# Side-chain swaps in a minibinder against a Streptomyces primase/polymerase protein

The starting design was a helical minibinder of 74 residues, modelled with its third helix lying against the target, a Streptomyces DNA primase/polymerase bifunctional N-terminal domain-containing protein. Every structure and binding effect described here was computed, not measured.

Target sequence: MLLPVGRSFDVLEVAEYAGGHALVRLERMGLPLGPVAVTPHGRAQFFVAPGAAAELPELLYRMGWDDADLDLRCLGPGDHITAPPSDLGGLGPVRWLRPPTLDTAGRPPHARLVLGTLAYLSHRAGA

Starting binder: DLEKEFEKLKKELEKIEKSEKFQKKYEKNQELITVAFIARVAISEAEESGEEGLEEAVKELKERKKKYKKILNQ

Computed backbone of the complex, before any changes:
Amino acid sequence: MLLPVGRSFDVLEVAEYAGGHALVRLERMGLPLGPVAVTPHGRAQFFVAPGAAAELPELLYRMGWDDADLDLRCLGPGDHITAPPSDLGGLGPVRWLRPPTLDTAGRPPHARLVLGTLAYLSHRAGA
Amino acid sequence: DLEKEFEKLKKELEKIEKSEKFQKKYEKNQELITVAFIARVAISEAEESGEEGLEEAVKELKERKKKYKKILNQ
Repeated sequence: MLLPVGRSFDVLEVAEYAGGHALVRLERMGLPLGPVAVTPHGRAQFFVAPGAAAELPELLYRMGWDDADLDLRCLGPGDHITAPPSDLGGLGPVRWLRPPTLDTAGRPPHARLVLGTLAYLSHRAGA
Repeated sequence: DLEKEFEKLKKELEKIEKSEKFQKKYEKNQELITVAFIARVAISEAEESGEEGLEEAVKELKERKKKYKKILNQ
């Protein structure tokens, strides 16, 4: 099952290890968070407000990450993701690491709330 | 009347979502979690865009309601 990206949410994608640590840190900070999925090939997918893919270069530039080679990308209009628990390419199911809740389903938060933590932890991992 | 049908479907889904059977399955069923997420996205998109997406939203919510019933009867 595929979900279109770019209408109600964009997706920030990082290595699973960096994403898992980012999630713990962001939750401790009490910041608004959207759903987070993990793929069987080791990616964490953070759901964020739509428009993040278009904003990403400027956000990274303002944070001082414009010259860094980060293992971080943003999926936006024209992209699709595999919805949990669908199988991804025979490797196994995608799964919710942070499931959407009935009361938080609506609009995930802006990328600017999580991007600094994701970039920092992706840089530290050396991925 | 698409607007009346949309509002009716929202209320029907909400009633199912509040049931004890749904709440118990929701915690442990990845498919049900995804079906609920898609329903909430469809509602949000229709409410944001006004009437332009209303027909698509009604179609989506009907499909989500069928999925709710199927999963809850397994």

In the middle of that helix, the binder's Phe37 sat against target Phe9, Phe47, Trp96 and Pro100. Binder Gln30, Ile33 and Thr34 gathered around the same tryptophan, while Ile38 reached target Met1 and Leu3. From the first two helices, Glu17, Phe22 and Tyr26 met Leu102 in a target loop. Two salt bridges joined binder Glu48 to target Arg107 and binder Glu56 to target Arg7. Each new design was made from the best so far, called the parent.

## 1. Position 37

With leucine in place of Phe37, predicted affinity declined relative to the parent. The phenyl ring had touched three aromatic residues and a proline on the target, and leucine probably filled that space less well in this parent. The variant could not be placed reliably, so its contacts were unknown.

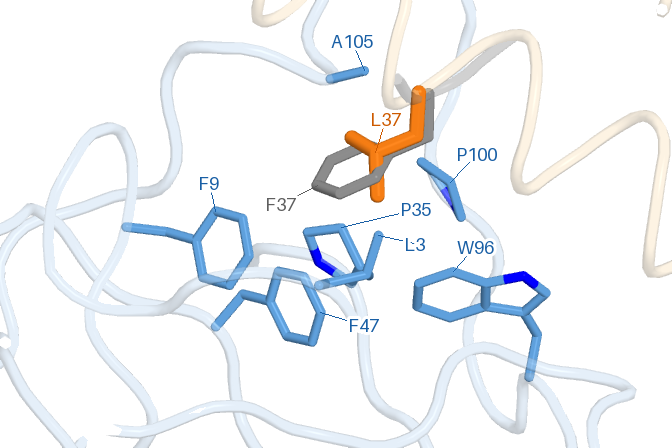
Leucine (orange) in place of Phe37 (gray), with target residues including Phe9, Phe47, Trp96 and Pro100 (blue). Throughout, dashed lines are the polar contacts of just the one model drawn; only those that persist from model to model count as bonds in the text.

## 2. Positions 37, 38 and 44

The design with serine in place of Phe37, aspartate in place of Ile38 and asparagine in place of Ser44 showed poorer predicted binding. It gave no trustworthy pose. Ser44 had only grazed the target, but the other two swaps put small polar groups where greasy side chains had met a hydrophobic surface. That was a plausible cost, though the swaps were not separated.

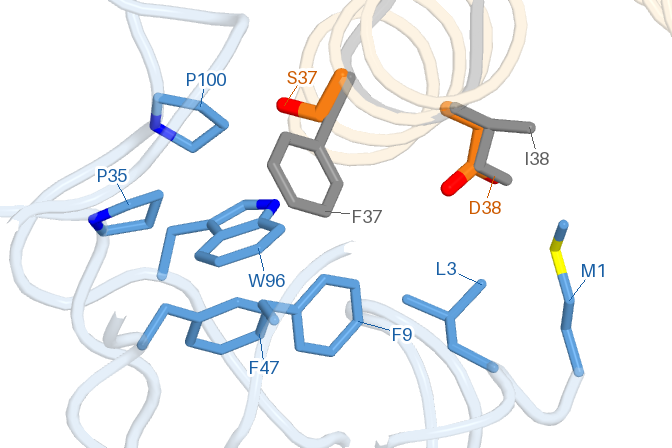
Serine in place of Phe37 and aspartate in place of Ile38, overlaid on the parent's pose near target Met1, Leu3, Phe47 and Trp96.

## 3. Positions 26, 34 and 37

Introducing serine in place of Tyr26 and valines in place of Thr34 and Phe37 gave much looser computed binding. In the parent, Thr34 had hydrogen-bonded to target Trp96 and the Pro84 backbone, which valine's side chain cannot do despite its similar shape. The rings facing target Leu102 and Phe47 went too. With the new pose uncertain, any of these losses could have contributed.

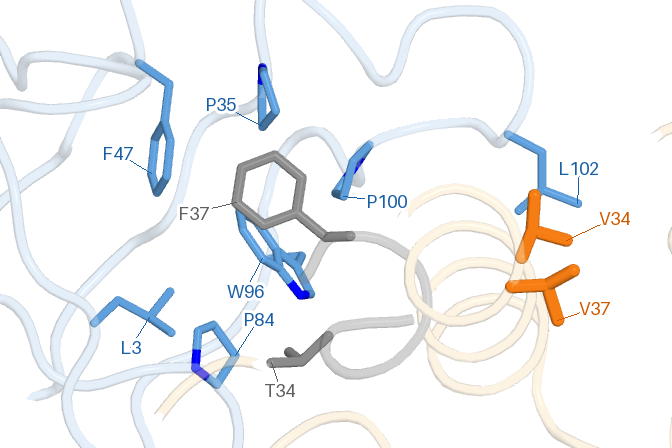
Valines in place of Phe37 and Thr34, overlaid on the parent's pose near target Phe47, Pro84 and Trp96.

## 4. Positions 37, 38 and 48

Given isoleucine in place of Phe37, glutamate in place of Ile38 and tyrosine in place of Glu48, the binder was predicted to hold the target far less strongly. No dependable pose emerged. Judging from the parent, the swaps removed the central ring, brought a charge toward target Met1 and Leu3, and gave up the salt bridge to target Arg107.

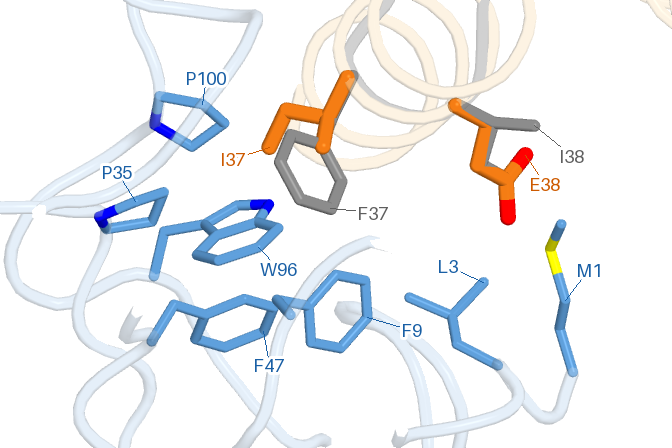
Isoleucine in place of Phe37 and glutamate in place of Ile38, overlaid on the parent's pose near target Met1, Leu3, Phe9 and Trp96.

## 5. Positions 31, 40 and 41

With lysine in place of Glu31, histidine in place of Arg40 and leucine in place of Val41, affinity improved in silico, and this design became the parent. Lys31 and His40 kept their predecessors' contacts with target Pro85 and Ala105, respectively. Where Val41 had only brushed target Ser8, the longer leucine rested on Ser8, Phe9 and Gly106, and the binder's Phe37 also gained target Pro35. Fuller packing was a reasonable explanation, but no swap was tested alone.

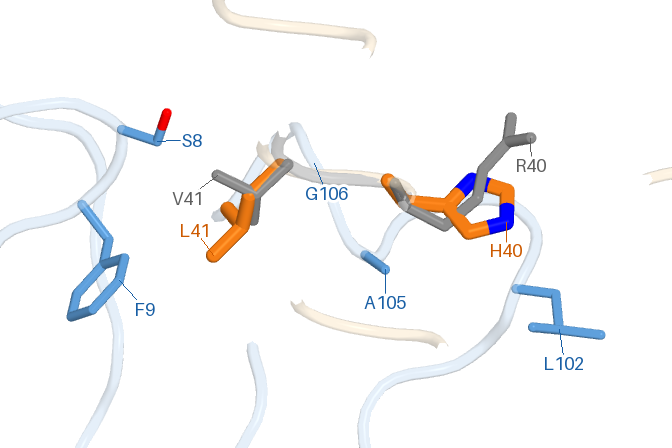
Leucine in place of Val41 and histidine in place of Arg40, with target Ser8, Phe9, Ala105 and Gly106.

## 6. Positions 17, 26 and 30

The design carrying methionine in place of Glu17, threonine in place of Tyr26 and glutamate in place of Gln30 showed much poorer modelled binding. Glu17 and Tyr26 had both leaned on target Leu102, and Gln30 had lain against target Pro85 and Trp96. Two parts of the interface were thus altered at once, and the pose was too uncertain to tell which suffered.

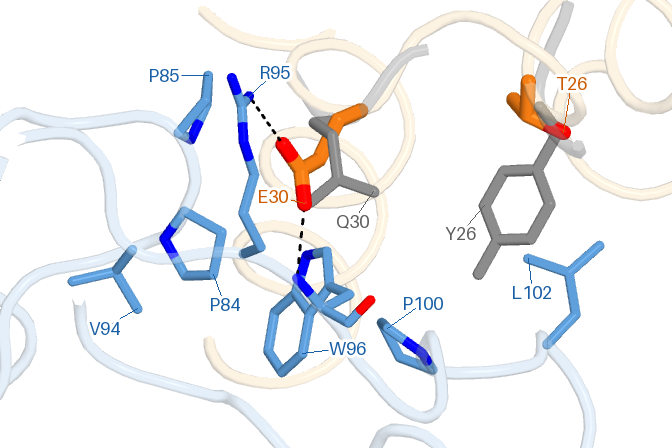
Glutamate in place of Gln30 and threonine in place of Tyr26, with target Pro85, Trp96, Pro100 and Leu102.

## 7. Positions 22, 26 and 30

Putting leucine in place of Phe22, aspartate in place of Tyr26 and glutamate in place of Gln30 loosened predicted binding. The binder shifted: positions 17, 22 and 26 all let go of target Leu102, and Ile33 left target Trp96 and Pro99. Glu30 kept the hydrogen bond to the target's Trp96 backbone, and new salt bridges linked it to target Arg95 and binder Glu5 to target Arg7. Those charge pairs apparently did not repay the lost packing.

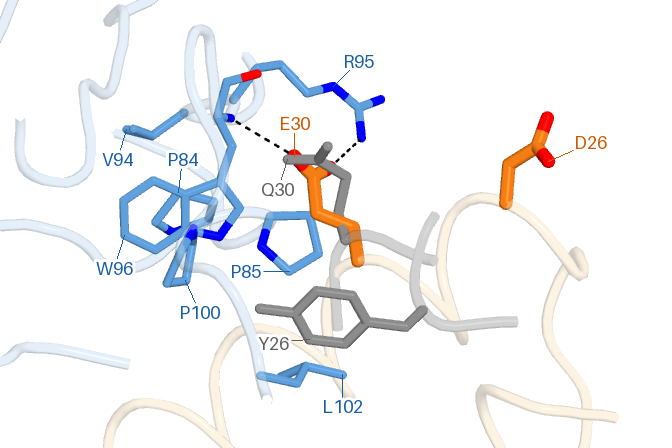
Glutamate in place of Gln30 and aspartate in place of Tyr26, with target Arg95, Trp96, Pro100 and Leu102.

## 8. Position 33

With glutamine in place of Ile33, the binder was predicted to bind far more strongly, and the swap was carried forward. Glutamine stayed against target Trp96 and Pro99 but no longer touched Pro100. Elsewhere, binder Gln30 gained target Arg95, and binder Glu45 lost its packing against target Ser8. These modest changes did not explain so large a gain. Perhaps a flexible chain with a polar tip suited the spot better than a branched hydrocarbon.

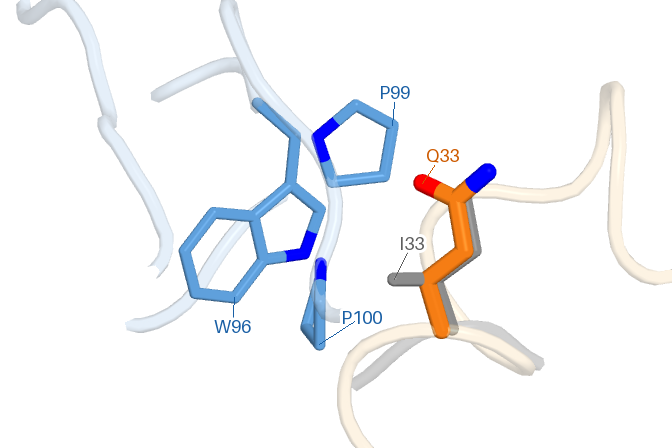
Glutamine in place of Ile33, with target Trp96, Pro99 and Pro100.

## 9. Position 26

With phenylalanine in place of Tyr26, computed affinity was on par with the parent, which was retained. Removing the hydroxyl cost the hydrogen bond to the target's Pro100 backbone, but the ring still covered target Leu102, and binder Gln33 now touched that proline. The ring therefore seemed to matter more than the hydrogen bond.

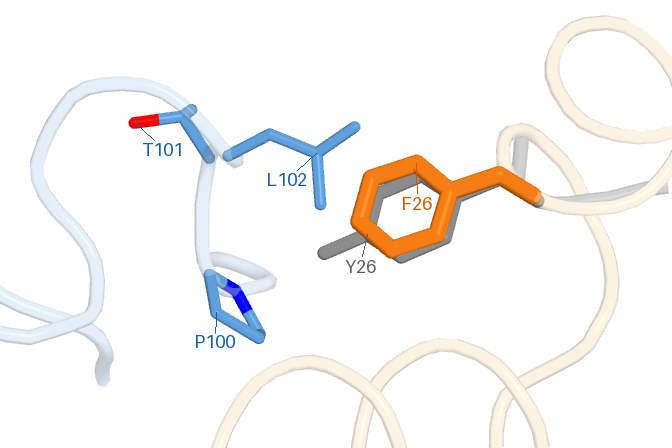
Phenylalanine in place of Tyr26, with target Pro100, Thr101 and Leu102.

## 10. Position 33

The design with leucine in place of Gln33 showed poorer predicted binding. Leucine touched target Trp96, Pro99 and Pro100, just as isoleucine had. Both hydrocarbons reached more of the target than glutamine yet fared worse, suggesting that polarity or shape counted for more here than extra contact.

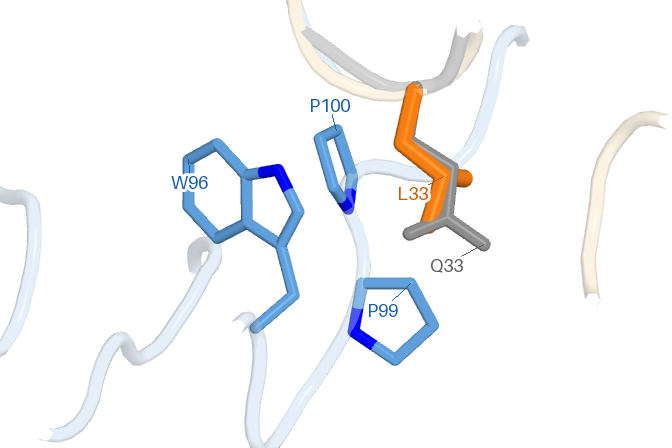
Leucine in place of Gln33, with target Trp96, Pro99 and Pro100.

## 11. Position 17

Introducing glutamine in place of Glu17 gave looser modelled binding. Glutamate had rested against target Leu102, whereas glutamine only skimmed it, and binder Phe22 made closer contact with that leucine. Since glutamine and glutamate are nearly the same size, the negative charge may have mattered, although Glu17 had shown no salt bridge to the target.

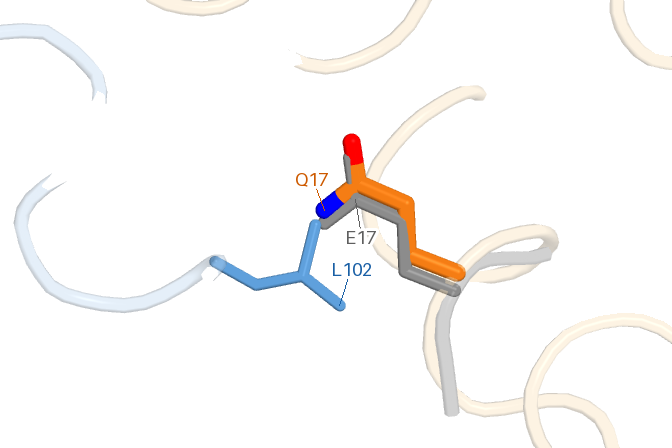
Glutamine in place of Glu17, with target Leu102.

## 12. Positions 19, 26 and 44

With threonine in place of Ser19, phenylalanine in place of Tyr26 and alanine in place of Ser44, the binder was expected to bind about as strongly, so the parent stayed. Position 19, in a loop, made no lasting target contact either way, and Phe26 behaved as before. Alanine lost serine's hydrogen bond to the target's Gly106 backbone but still fitted against Gly106 and Arg107, so that bond also looked dispensable.

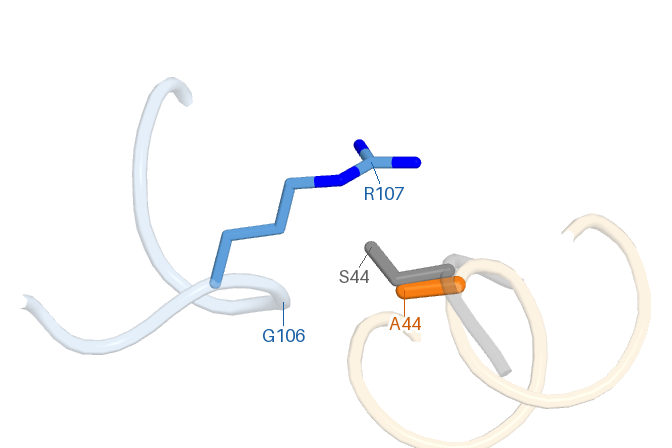
Alanine in place of Ser44, with target Gly106 and Arg107.

## 13. Position 44

With glutamate in place of Ser44, affinity declined in silico. Glutamate stayed against target Gly106 and Arg107 and traded the backbone hydrogen bond for a salt bridge to the arginine. Because the alanine design had done without that hydrogen bond, the likelier costs were added bulk or the stripping of water from a charged group.

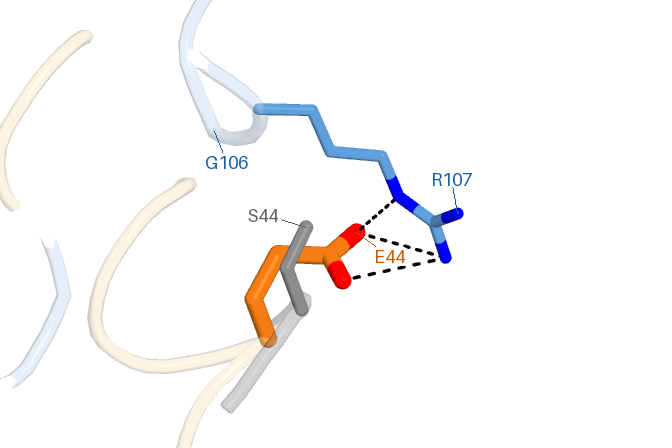
Glutamate in place of Ser44, with target Gly106 and Arg107.

## 14. Position 17

The design with tryptophan in place of Glu17 showed far poorer computed binding. A large hydrophobic ring might seem a natural partner for target Leu102, but it found no stable contact with the target. Binder Phe22 met the leucine instead, and Ser44 lost its hydrogen bond to target Gly106, hinting at a disturbed fit along that loop.

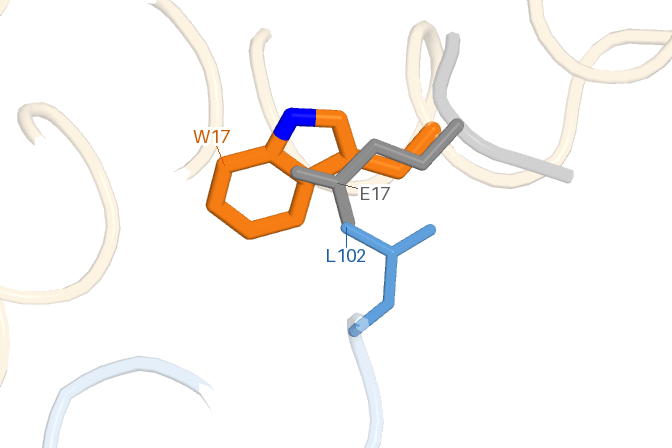
Tryptophan in place of Glu17, with target Leu102.

## 15. Positions 37, 38 and 65

Introducing leucine in place of Phe37, valine in place of Ile38 and isoleucine in place of Lys65 left predicted binding about steady, and the parent was kept. Leu37 lost target Phe9 and Pro35 but held Phe47, Trp96, Pro100 and Ala105. Val38 scarcely reached target Met1 and Leu3, and position 65 remained off the interface. The same leucine had hurt in the first design, so either the swaps adopted since or its two companions presumably made it tolerable.

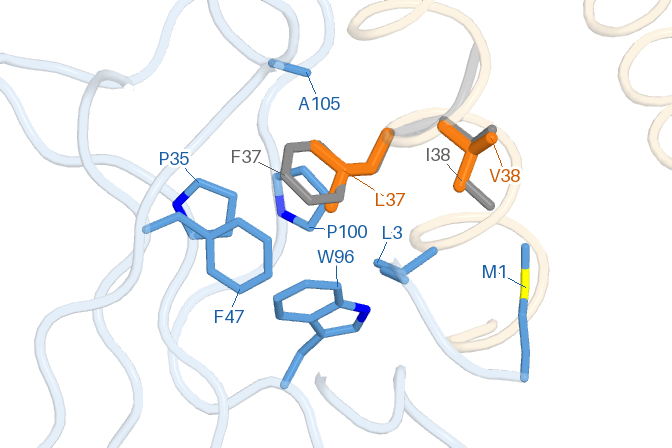
Leucine in place of Phe37 and valine in place of Ile38, with target Met1, Leu3, Phe47 and Trp96.

## 16. Position 17

Given lysine in place of Glu17, the binder was predicted to bind far less strongly. Lysine hydrogen-bonded to the backbone of target Leu102 rather than packing against the residue. Further along that loop, target Ala105 lost binder Phe37, and target Gly106 lost both its contact with binder Leu41 and its hydrogen bond to Ser44. Reversing the charge cost more than neutralizing it with glutamine, consistent with a preference for an acid here.

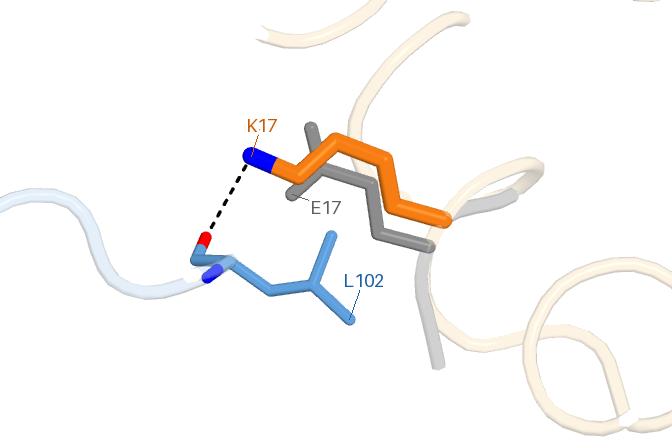
Lysine in place of Glu17, with target Leu102.

## The best design and what the target wants

The best was design 8, with far better predicted binding than the start. It carried lysine in place of Glu31, glutamine in place of Ile33, histidine in place of Arg40 and leucine in place of Val41.

Final binder: DLEKEFEKLKKELEKIEKSEKFQKKYEKNQKLQTVAFIAHLAISEAEESGEEGLEEAVKELKERKKKYKKILNQ

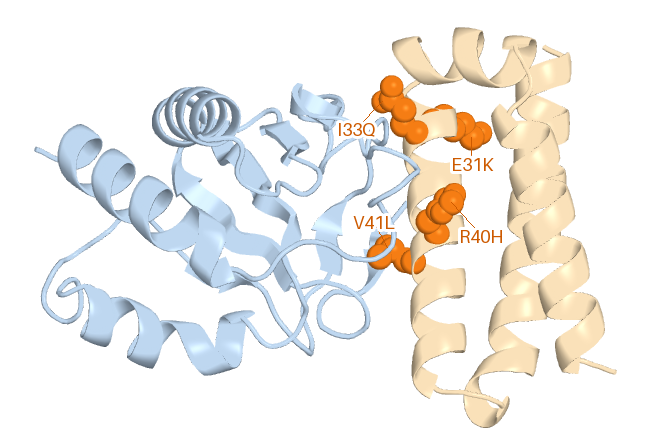
The final complex, with the target pale blue, the binder pale orange and the side chains that differ from the start as orange spheres.

The predictions favored a hydrophobic center on the binder's third helix. Phe37 faced the target's aromatic patch around Phe47 and Trp96, flanked by binder Ile38 and Leu41, the latter adopted as part of a triple swap. Leucine at 37 was tolerated in one setting only, and designs with a polar residue at 37 or an acid at 38 fared worse, always alongside other swaps. Beside target Trp96, glutamine at binder position 33 was preferred to isoleucine or leucine. Binder Gln30 and Thr34 supplied hydrogen bonds there, and Glu45 and Glu56 paired with target Arg7, though none of these four was tested alone.

Along the target loop from Pro100 to Arg107, the predictions favored a binder with glutamate at 17, an aromatic ring at 26 and a small residue such as serine or alanine at 44. They argued against glutamine, tryptophan or lysine at 17, against glutamate at 44, and against giving up packing on target Leu102 and Trp96 in exchange for new salt bridges.